Interviewer: The target is a HEAT repeat domain-containing protein, or possibly one domain of it: MSIKEILKSKKKPKEIVELLAKKLKSDSKAIDEVIQCFENGTTAEKGNCMEAIEYVTKENPKFAKNCLDFVIAHINDKARRVKWEACRIIGNVAKNFPDKIKTVIPKLLENVNDESTVVRWSVAFALTEVAKCNAEMQKELIPEFKKIIERETNKGVKNIYLKYLKNVELRKRNKRNKFFNG

The starting design is a 66-residue minibinder: MAEKTQYTKEEIEEALEDMRSLRKNGIPEELLDSSMQQVVDRALKSKEPRVIIASDGSEVDVTPYL

A model of the two together, with the target as the first chain:
Amino acid sequence: MSIKEILKSKKKPKEIVELLAKKLKSDSKAIDEVIQCFENGTTAEKGNCMEAIEYVTKENPKFAKNCLDFVIAHINDKARRVKWEACRIIGNVAKNFPDKIKTVIPKLLENVNDESTVVRWSVAFALTEVAKCNAEMQKELIPEFKKIIERETNKGVKNIYLKYLKNVELRKRNKRNKFFNG
Amino acid sequence: MAEKTQYTKEEIEEALEDMRSLRKNGIPEELLDSSMQQVVDRALKSKEPRVIIASDGSEVDVTPYL
């Protein structure tokens, strides 16, 4: 089945996403048809396309070399499902594309107050994964995380940032303890 | 019996898609902090019925979101 035939099928979203992901895994050139179908698709079809890319990049982050500019263009999409899947892709691939991922921090920060809890959750995942890439990104983002925590009302979203900050502090303490014992 | 709700069909469908995304990613229950998300979660976990009744009486089938 072609990408277009899969998207137009009467299958459930989970089945469509899995079939699209299988095509992308077997032939990375299928990404061009997925992008074309995304651009011409319904809101639901756009969501299925972006979720399939998220599925592939979770297992193989380097796949994003074929579509990273496309994903970045949709971080702030009107459709909340497209938006949160794009943010999750950024989190999946951040360590593999540090120069390009640095440029997306402002776009991610635009979504931290999104009305959708799933978008805010996905942004929290993406931002904390970006912060893990290197010390420069960590230093820039920690003050932003503290501001976000003060404004965030959802405990689950807030906990993503709190867990990141706690892990950073524990790593600092563990390094001091090893140094004193050595 | 299907749970009748005060929510529109569109609101129910958006919540169902939100929950499918959360469940796909193994998301903690603390993200279930609205009455609508809890209604949708109950319907998705229920053996039967597999519909939610919208405010206008229309039925929303939850099976596509399982």

Where do they meet?

Designer: On a mostly helical face of the target. The binder's first helix pairs Glu14 and Asp18 with target Arg80, Glu17 with Arg81, and Arg20 and Lys24 with Glu51. The loop after it rests against target Trp121. All structures and binding effects here are computed, with nothing measured at the bench. Each round modifies the best design so far, the parent.

Interviewer: Does E17A with S21D raise, lower or preserve binding?

Designer: It sharply lowers predicted binding, and no reliable pose emerges. In the parent's first helix, Glu17 forms a salt bridge with target Arg81 and Ser21 hydrogen-bonds to Trp84. Alanine cannot keep that bridge, and aspartate may be unwelcome near the target's acidic residues, but either substitution could be responsible.

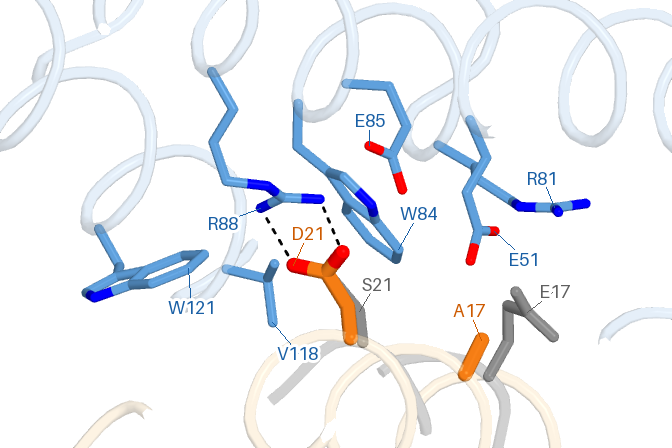
S21D and E17A near target Arg81, Trp84 and Glu85, with old side chains gray, new ones orange and target residues blue. Dashes in these pictures mark polar contacts in a single prediction; only those that persist from model to model count as bonds in the text.

Interviewer: Does R20K reduce affinity?

Designer: Yes, predicted affinity falls steeply, leaving the pose uncertain. Binder Arg20 bridges to target Glu51. Lysine keeps the charge, so I infer that arginine's reach or broad hydrogen-bonding head matters here.

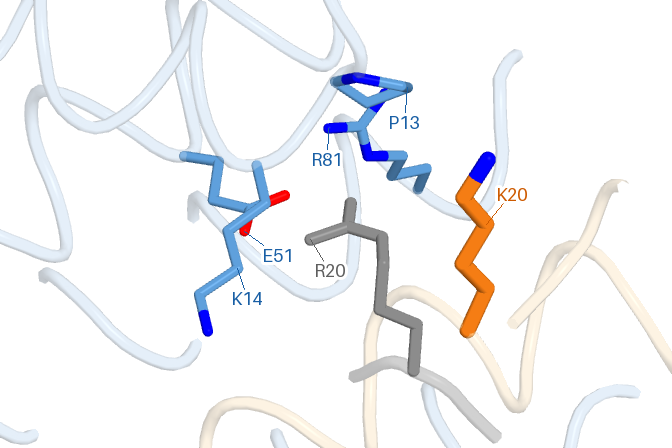
R20K with target Pro13, Lys14, Glu51 and Arg81.

Interviewer: Is D18K with L22I an upgrade?

Designer: No, a predicted downgrade, without a dependable pose. Binder Asp18 pairs with target Arg80 and lies against Trp84 and Val118, while Leu22 also touches Val118. Lysine would plausibly repel Arg80, though isoleucine's different branching could contribute too.

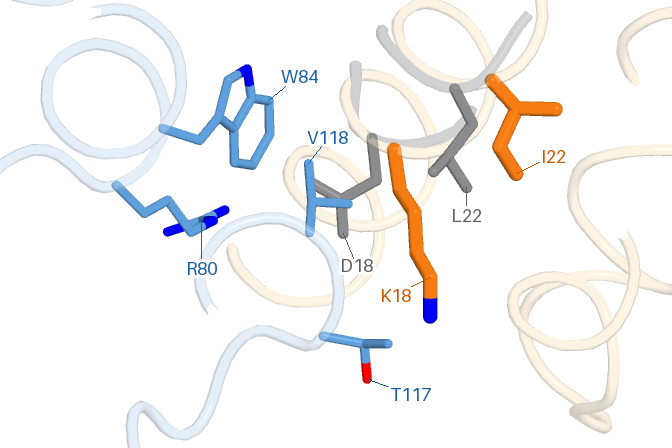
D18K and L22I with target Arg80, Trp84 and Val118.

Interviewer: What does D18I with I27F do to binding?

Designer: Decline, as modelled. Again the pose is unresolved. Isoleucine at 18 gives up the charge facing target Arg80, which may be the problem this round shares with the previous one. Phenylalanine replaces loop residue Ile27 against target Trp121, and its own effect is unknown.

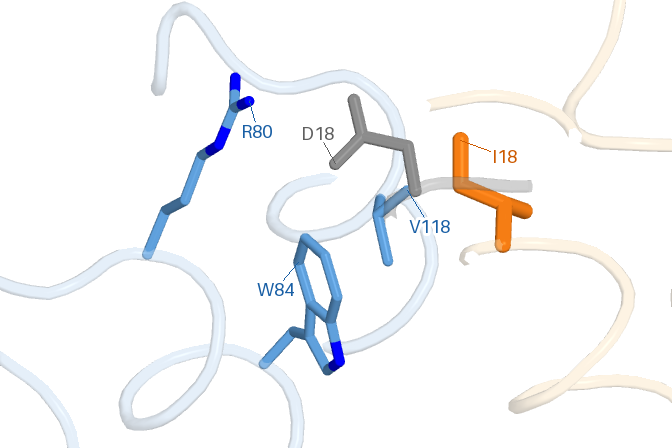
D18I with target Arg80, Trp84 and Val118.

Interviewer: Does the I27Y variant hold on more tightly?

Designer: Seemingly yes, by prediction, and it becomes the parent. The contacts don't readily explain it, since tyrosine only grazes target Trp121, where isoleucine sat snugly. Elsewhere, binder Glu30 gains contact with target Lys155, and Glu17 is no longer close to the like-charged Glu51.

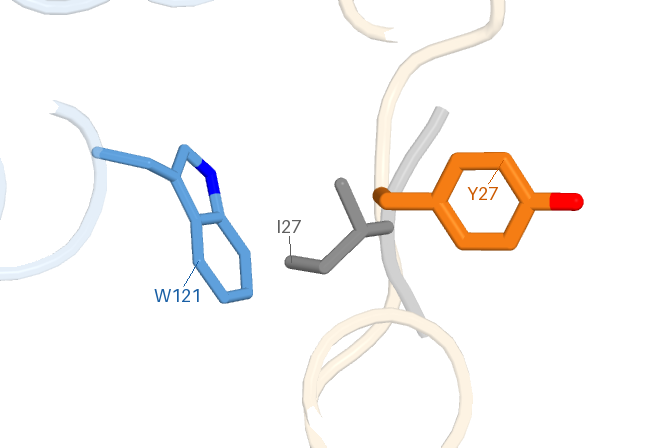
I27Y beside target Trp121.

Interviewer: Does K24Q with Q37M raise, lower or preserve binding?

Designer: It greatly raises predicted binding, so both carry forward. Binder Lys24 had salt bridges to target Glu51, Glu54 and Glu85. Now the pose shifts, and Gln24 hydrogen-bonds to target Tyr55 and the backbone of Lys14. Binder Ser21 trades target Trp84 for Glu51, and Arg20 settles against Pro13 and Lys14.

Position 37, in the second helix, goes from brushing target Thr117 to no lasting contact. That points toward glutamine as the cause, without isolating it.

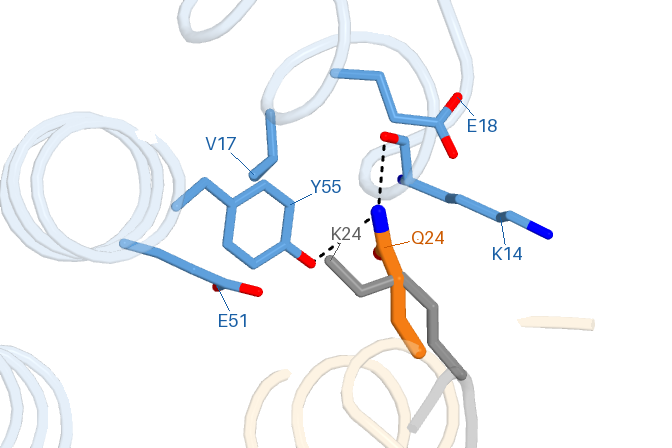
K24Q with target Lys14, Glu51 and Tyr55, the old binder overlaid on the new pose.

Interviewer: Does A15G with R50F reduce affinity?

Designer: No, it raises predicted affinity, and this is the new parent. The reason is unclear. Position 15, in the first helix, only skims target Arg80 either way, and position 50, on the second strand, has no persistent target contact. Binder Leu22 gains packing against target Trp84, while the hydrogen bonds from Gln24 to Tyr55 and Asp33 to Asn154 disappear.

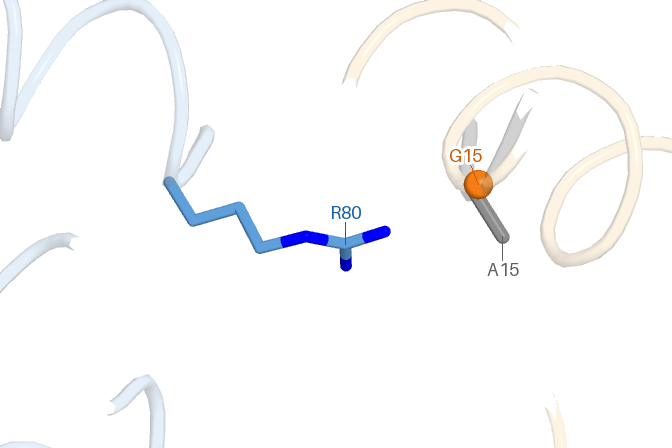
A15G beside target Arg80.

Interviewer: Is L32I with P64T an upgrade?

Designer: No, a large predicted downgrade. In the binder's loop, Leu32 rests on target Val118, and isoleucine loses that contact. Position 64 stays marginal to target Lys12 and Pro13. Binder Leu22 also leaves Trp84, and Gln24 loses its backbone bond. Leucine's shape probably suits Val118, although removing proline could alter the binder too.

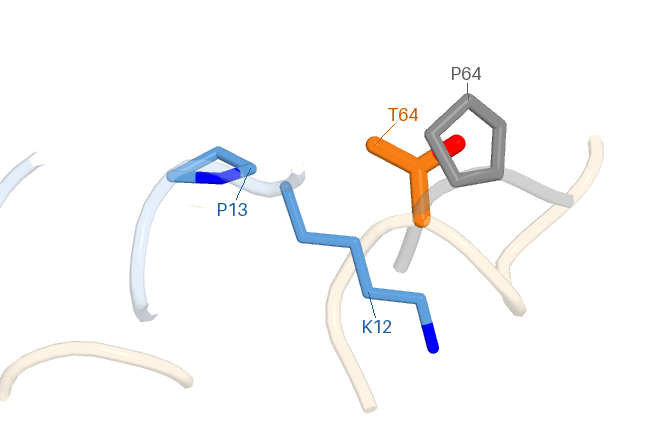
P64T near target Lys12 and Pro13.

Interviewer: A verdict on binding with E10D and E17M?

Designer: Decline, and the predicted drop is large. Binder Met17 touches target Arg81 but cannot form glutamate's salt bridge. Asp10, earlier in the helix, loses a faint contact with target Thr43. The missing charge at 17 seems the likelier cause.

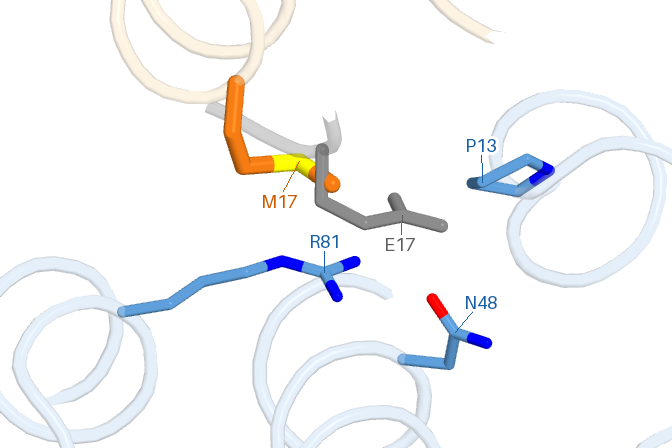
E17M with target Pro13, Asn48 and Arg81.

Interviewer: Does the E10S and Y27M variant grip more tightly?

Designer: Seemingly not; its predicted grip loosens greatly, with no trustworthy pose. In the current parent, Tyr27 lies against target Arg88 and Trp121 and hydrogen-bonds to Arg88. Methionine has neither the ring nor the hydroxyl. Binder Glu10 hardly reaches the target, so I suspect position 27, though both changed.

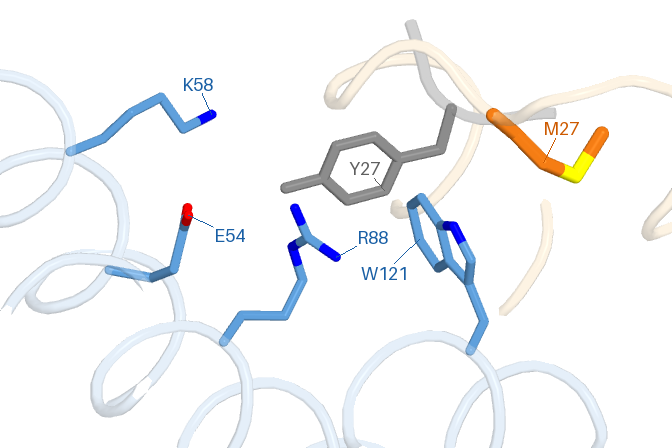
Y27M with target Glu54, Lys58, Arg88 and Trp121.

Interviewer: Does E17Q with Q24F raise, lower or preserve binding?

Designer: It lowers modelled binding considerably. Binder Gln17 keeps glutamate's shape and touches target Arg81, but without a salt bridge. Phe24 lies against target Glu18 and Tyr55, giving up the bond to the Lys14 backbone, and neighboring Asn25 loses Tyr55. Added packing apparently fails to replace these polar contacts.

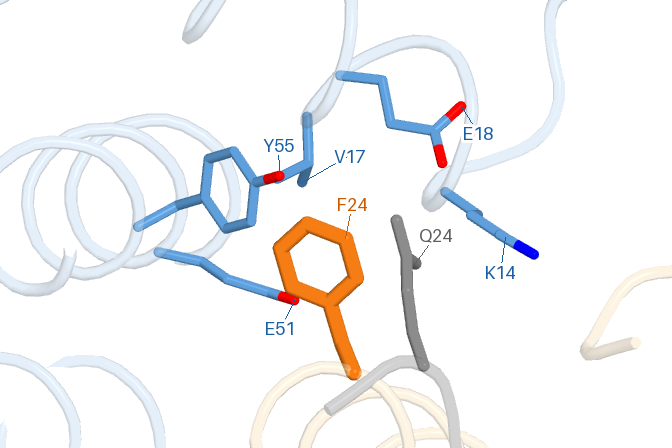
Q24F with target Lys14, Glu18 and Tyr55.

Interviewer: Does E17N with L31M reduce affinity?

Designer: Yes, the computed reduction is large. Binder Asn17 touches target Pro13 instead of pairing with Arg81, and Glu14 loses its bridge to Arg80. In the loop, Met31 keeps target Trp121 but exchanges Thr117 for Gly156 and Val157. The result again fits a need for charge at 17, with methionine's share unresolved.

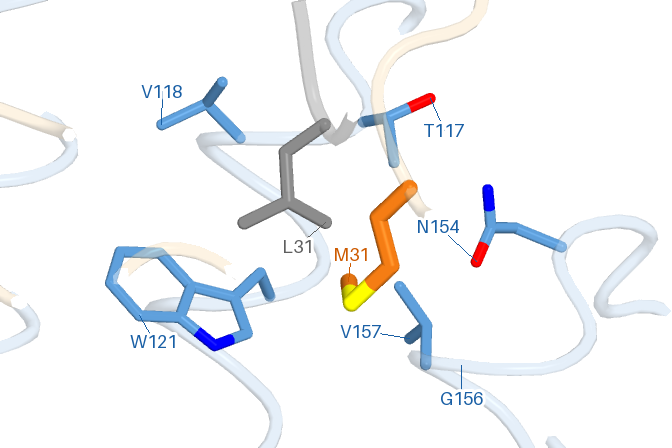
L31M with target Thr117, Trp121, Gly156 and Val157.

Interviewer: Is E17A with Q24R an upgrade?

Designer: No, a steep predicted downgrade. Binder Ala17 makes no sustained contact. Arg24 leaves target Lys14 and bridges to Glu51, Glu54 and Glu85, as lysine once did, while approaching the positive Lys58. Binder Asn25 loses its bonds to Glu51 and Tyr55. The new salt bridges evidently don't offset the combined losses.

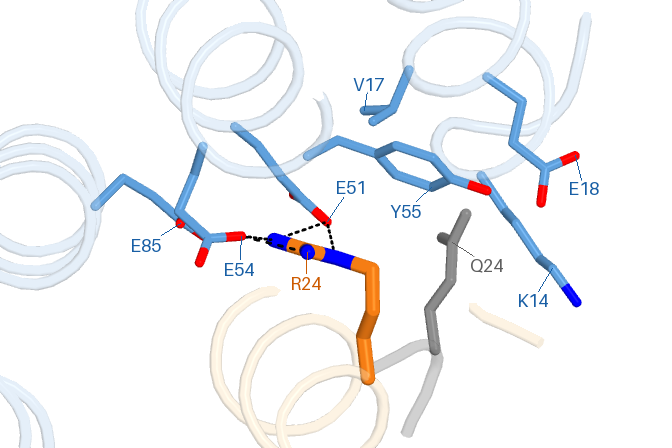
Q24R with target Lys14, Glu51, Glu54, Tyr55 and Glu85.

Interviewer: And a verdict on Q24R with Y27V?

Designer: Decline, a large one in the predictions. The pose moves, and binder Arg24 again takes the acidic cluster while Asn25 loses the same bonds. Val27 gives up tyrosine's contacts with target Arg88 and Trp121. Glu17 is retained this time, so the damage may come from arginine displacing Asn25, the missing ring, or both.

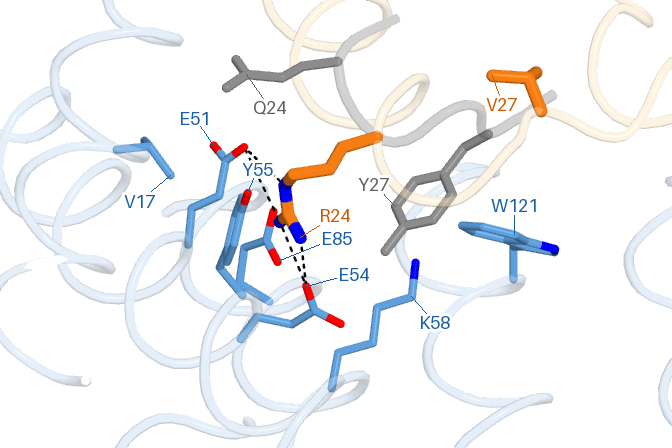
Q24R and Y27V with target Glu51, Glu54, Glu85 and Trp121.

Interviewer: Does the N25Y variant hold on more tightly?

Designer: Seemingly not; the predicted hold is much weaker. Binder Asn25, in the first helix, hydrogen-bonds to target Glu51, Tyr55 and Lys58. Tyrosine instead bonds to Glu54 and Glu85 and lies against Arg88 and Trp121. Binder Tyr27 loses its bond to Arg88, and Gln24 leaves Lys14. Since this substitution stands alone, I infer that the bulky ring disrupts a network that asparagine fits.

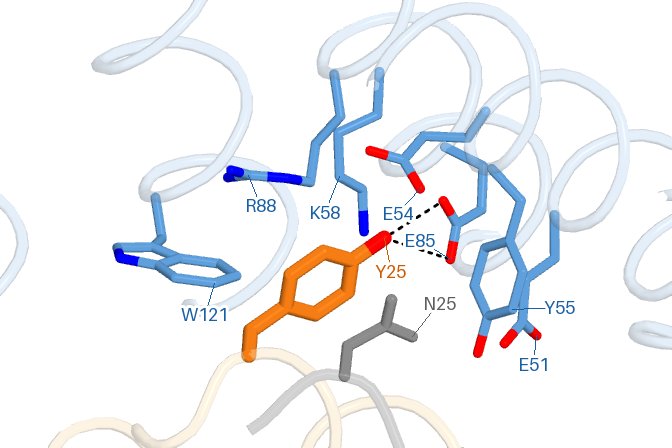
N25Y with target Glu51, Glu54, Tyr55, Glu85, Arg88 and Trp121.

Interviewer: Which design comes out best overall?

Designer: The round seven parent, carrying A15G, K24Q, I27Y, Q37M and R50F. It is predicted to bind far better than the start, with a confidently modelled interface: MAEKTQYTKEEIEEGLEDMRSLRQNGYPEELLDSSMMQVVDRALKSKEPFVIIASDGSEVDVTPYL

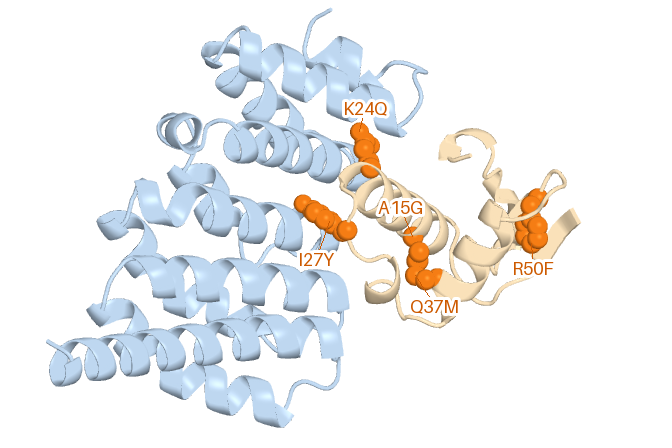
The final complex, with the target pale blue, the binder pale orange and side chains that differ from the start as orange spheres.

Interviewer: What does this target want from a binder?

Designer: The predictions favor acidic side chains at binder positions 14, 17 and 18, facing target Arg80 and Arg81, and arginine at 20, paired with Glu51. They favor neutral polar residues further along the helix: Ser21 for target Glu51, Gln24 for the Lys14 backbone, and Asn25 for Glu51, Tyr55 and Lys58. Tyrosine at 27 suits target Arg88 and Trp121, while Leu22, Pro28, Leu31 and Leu32 cover the nonpolar patch of Trp84, Val118 and Trp121.

They disfavor lysine at 20 and tyrosine at 25, each tested alone. Paired substitutions also argue, less directly, against losing the acid at 17 or 18, a positive charge or phenylalanine at 24, a nonaromatic residue at 27, and isoleucine at 32. Above all, they favor keeping the helix's polar network intact over adding salt bridges or packing at its expense.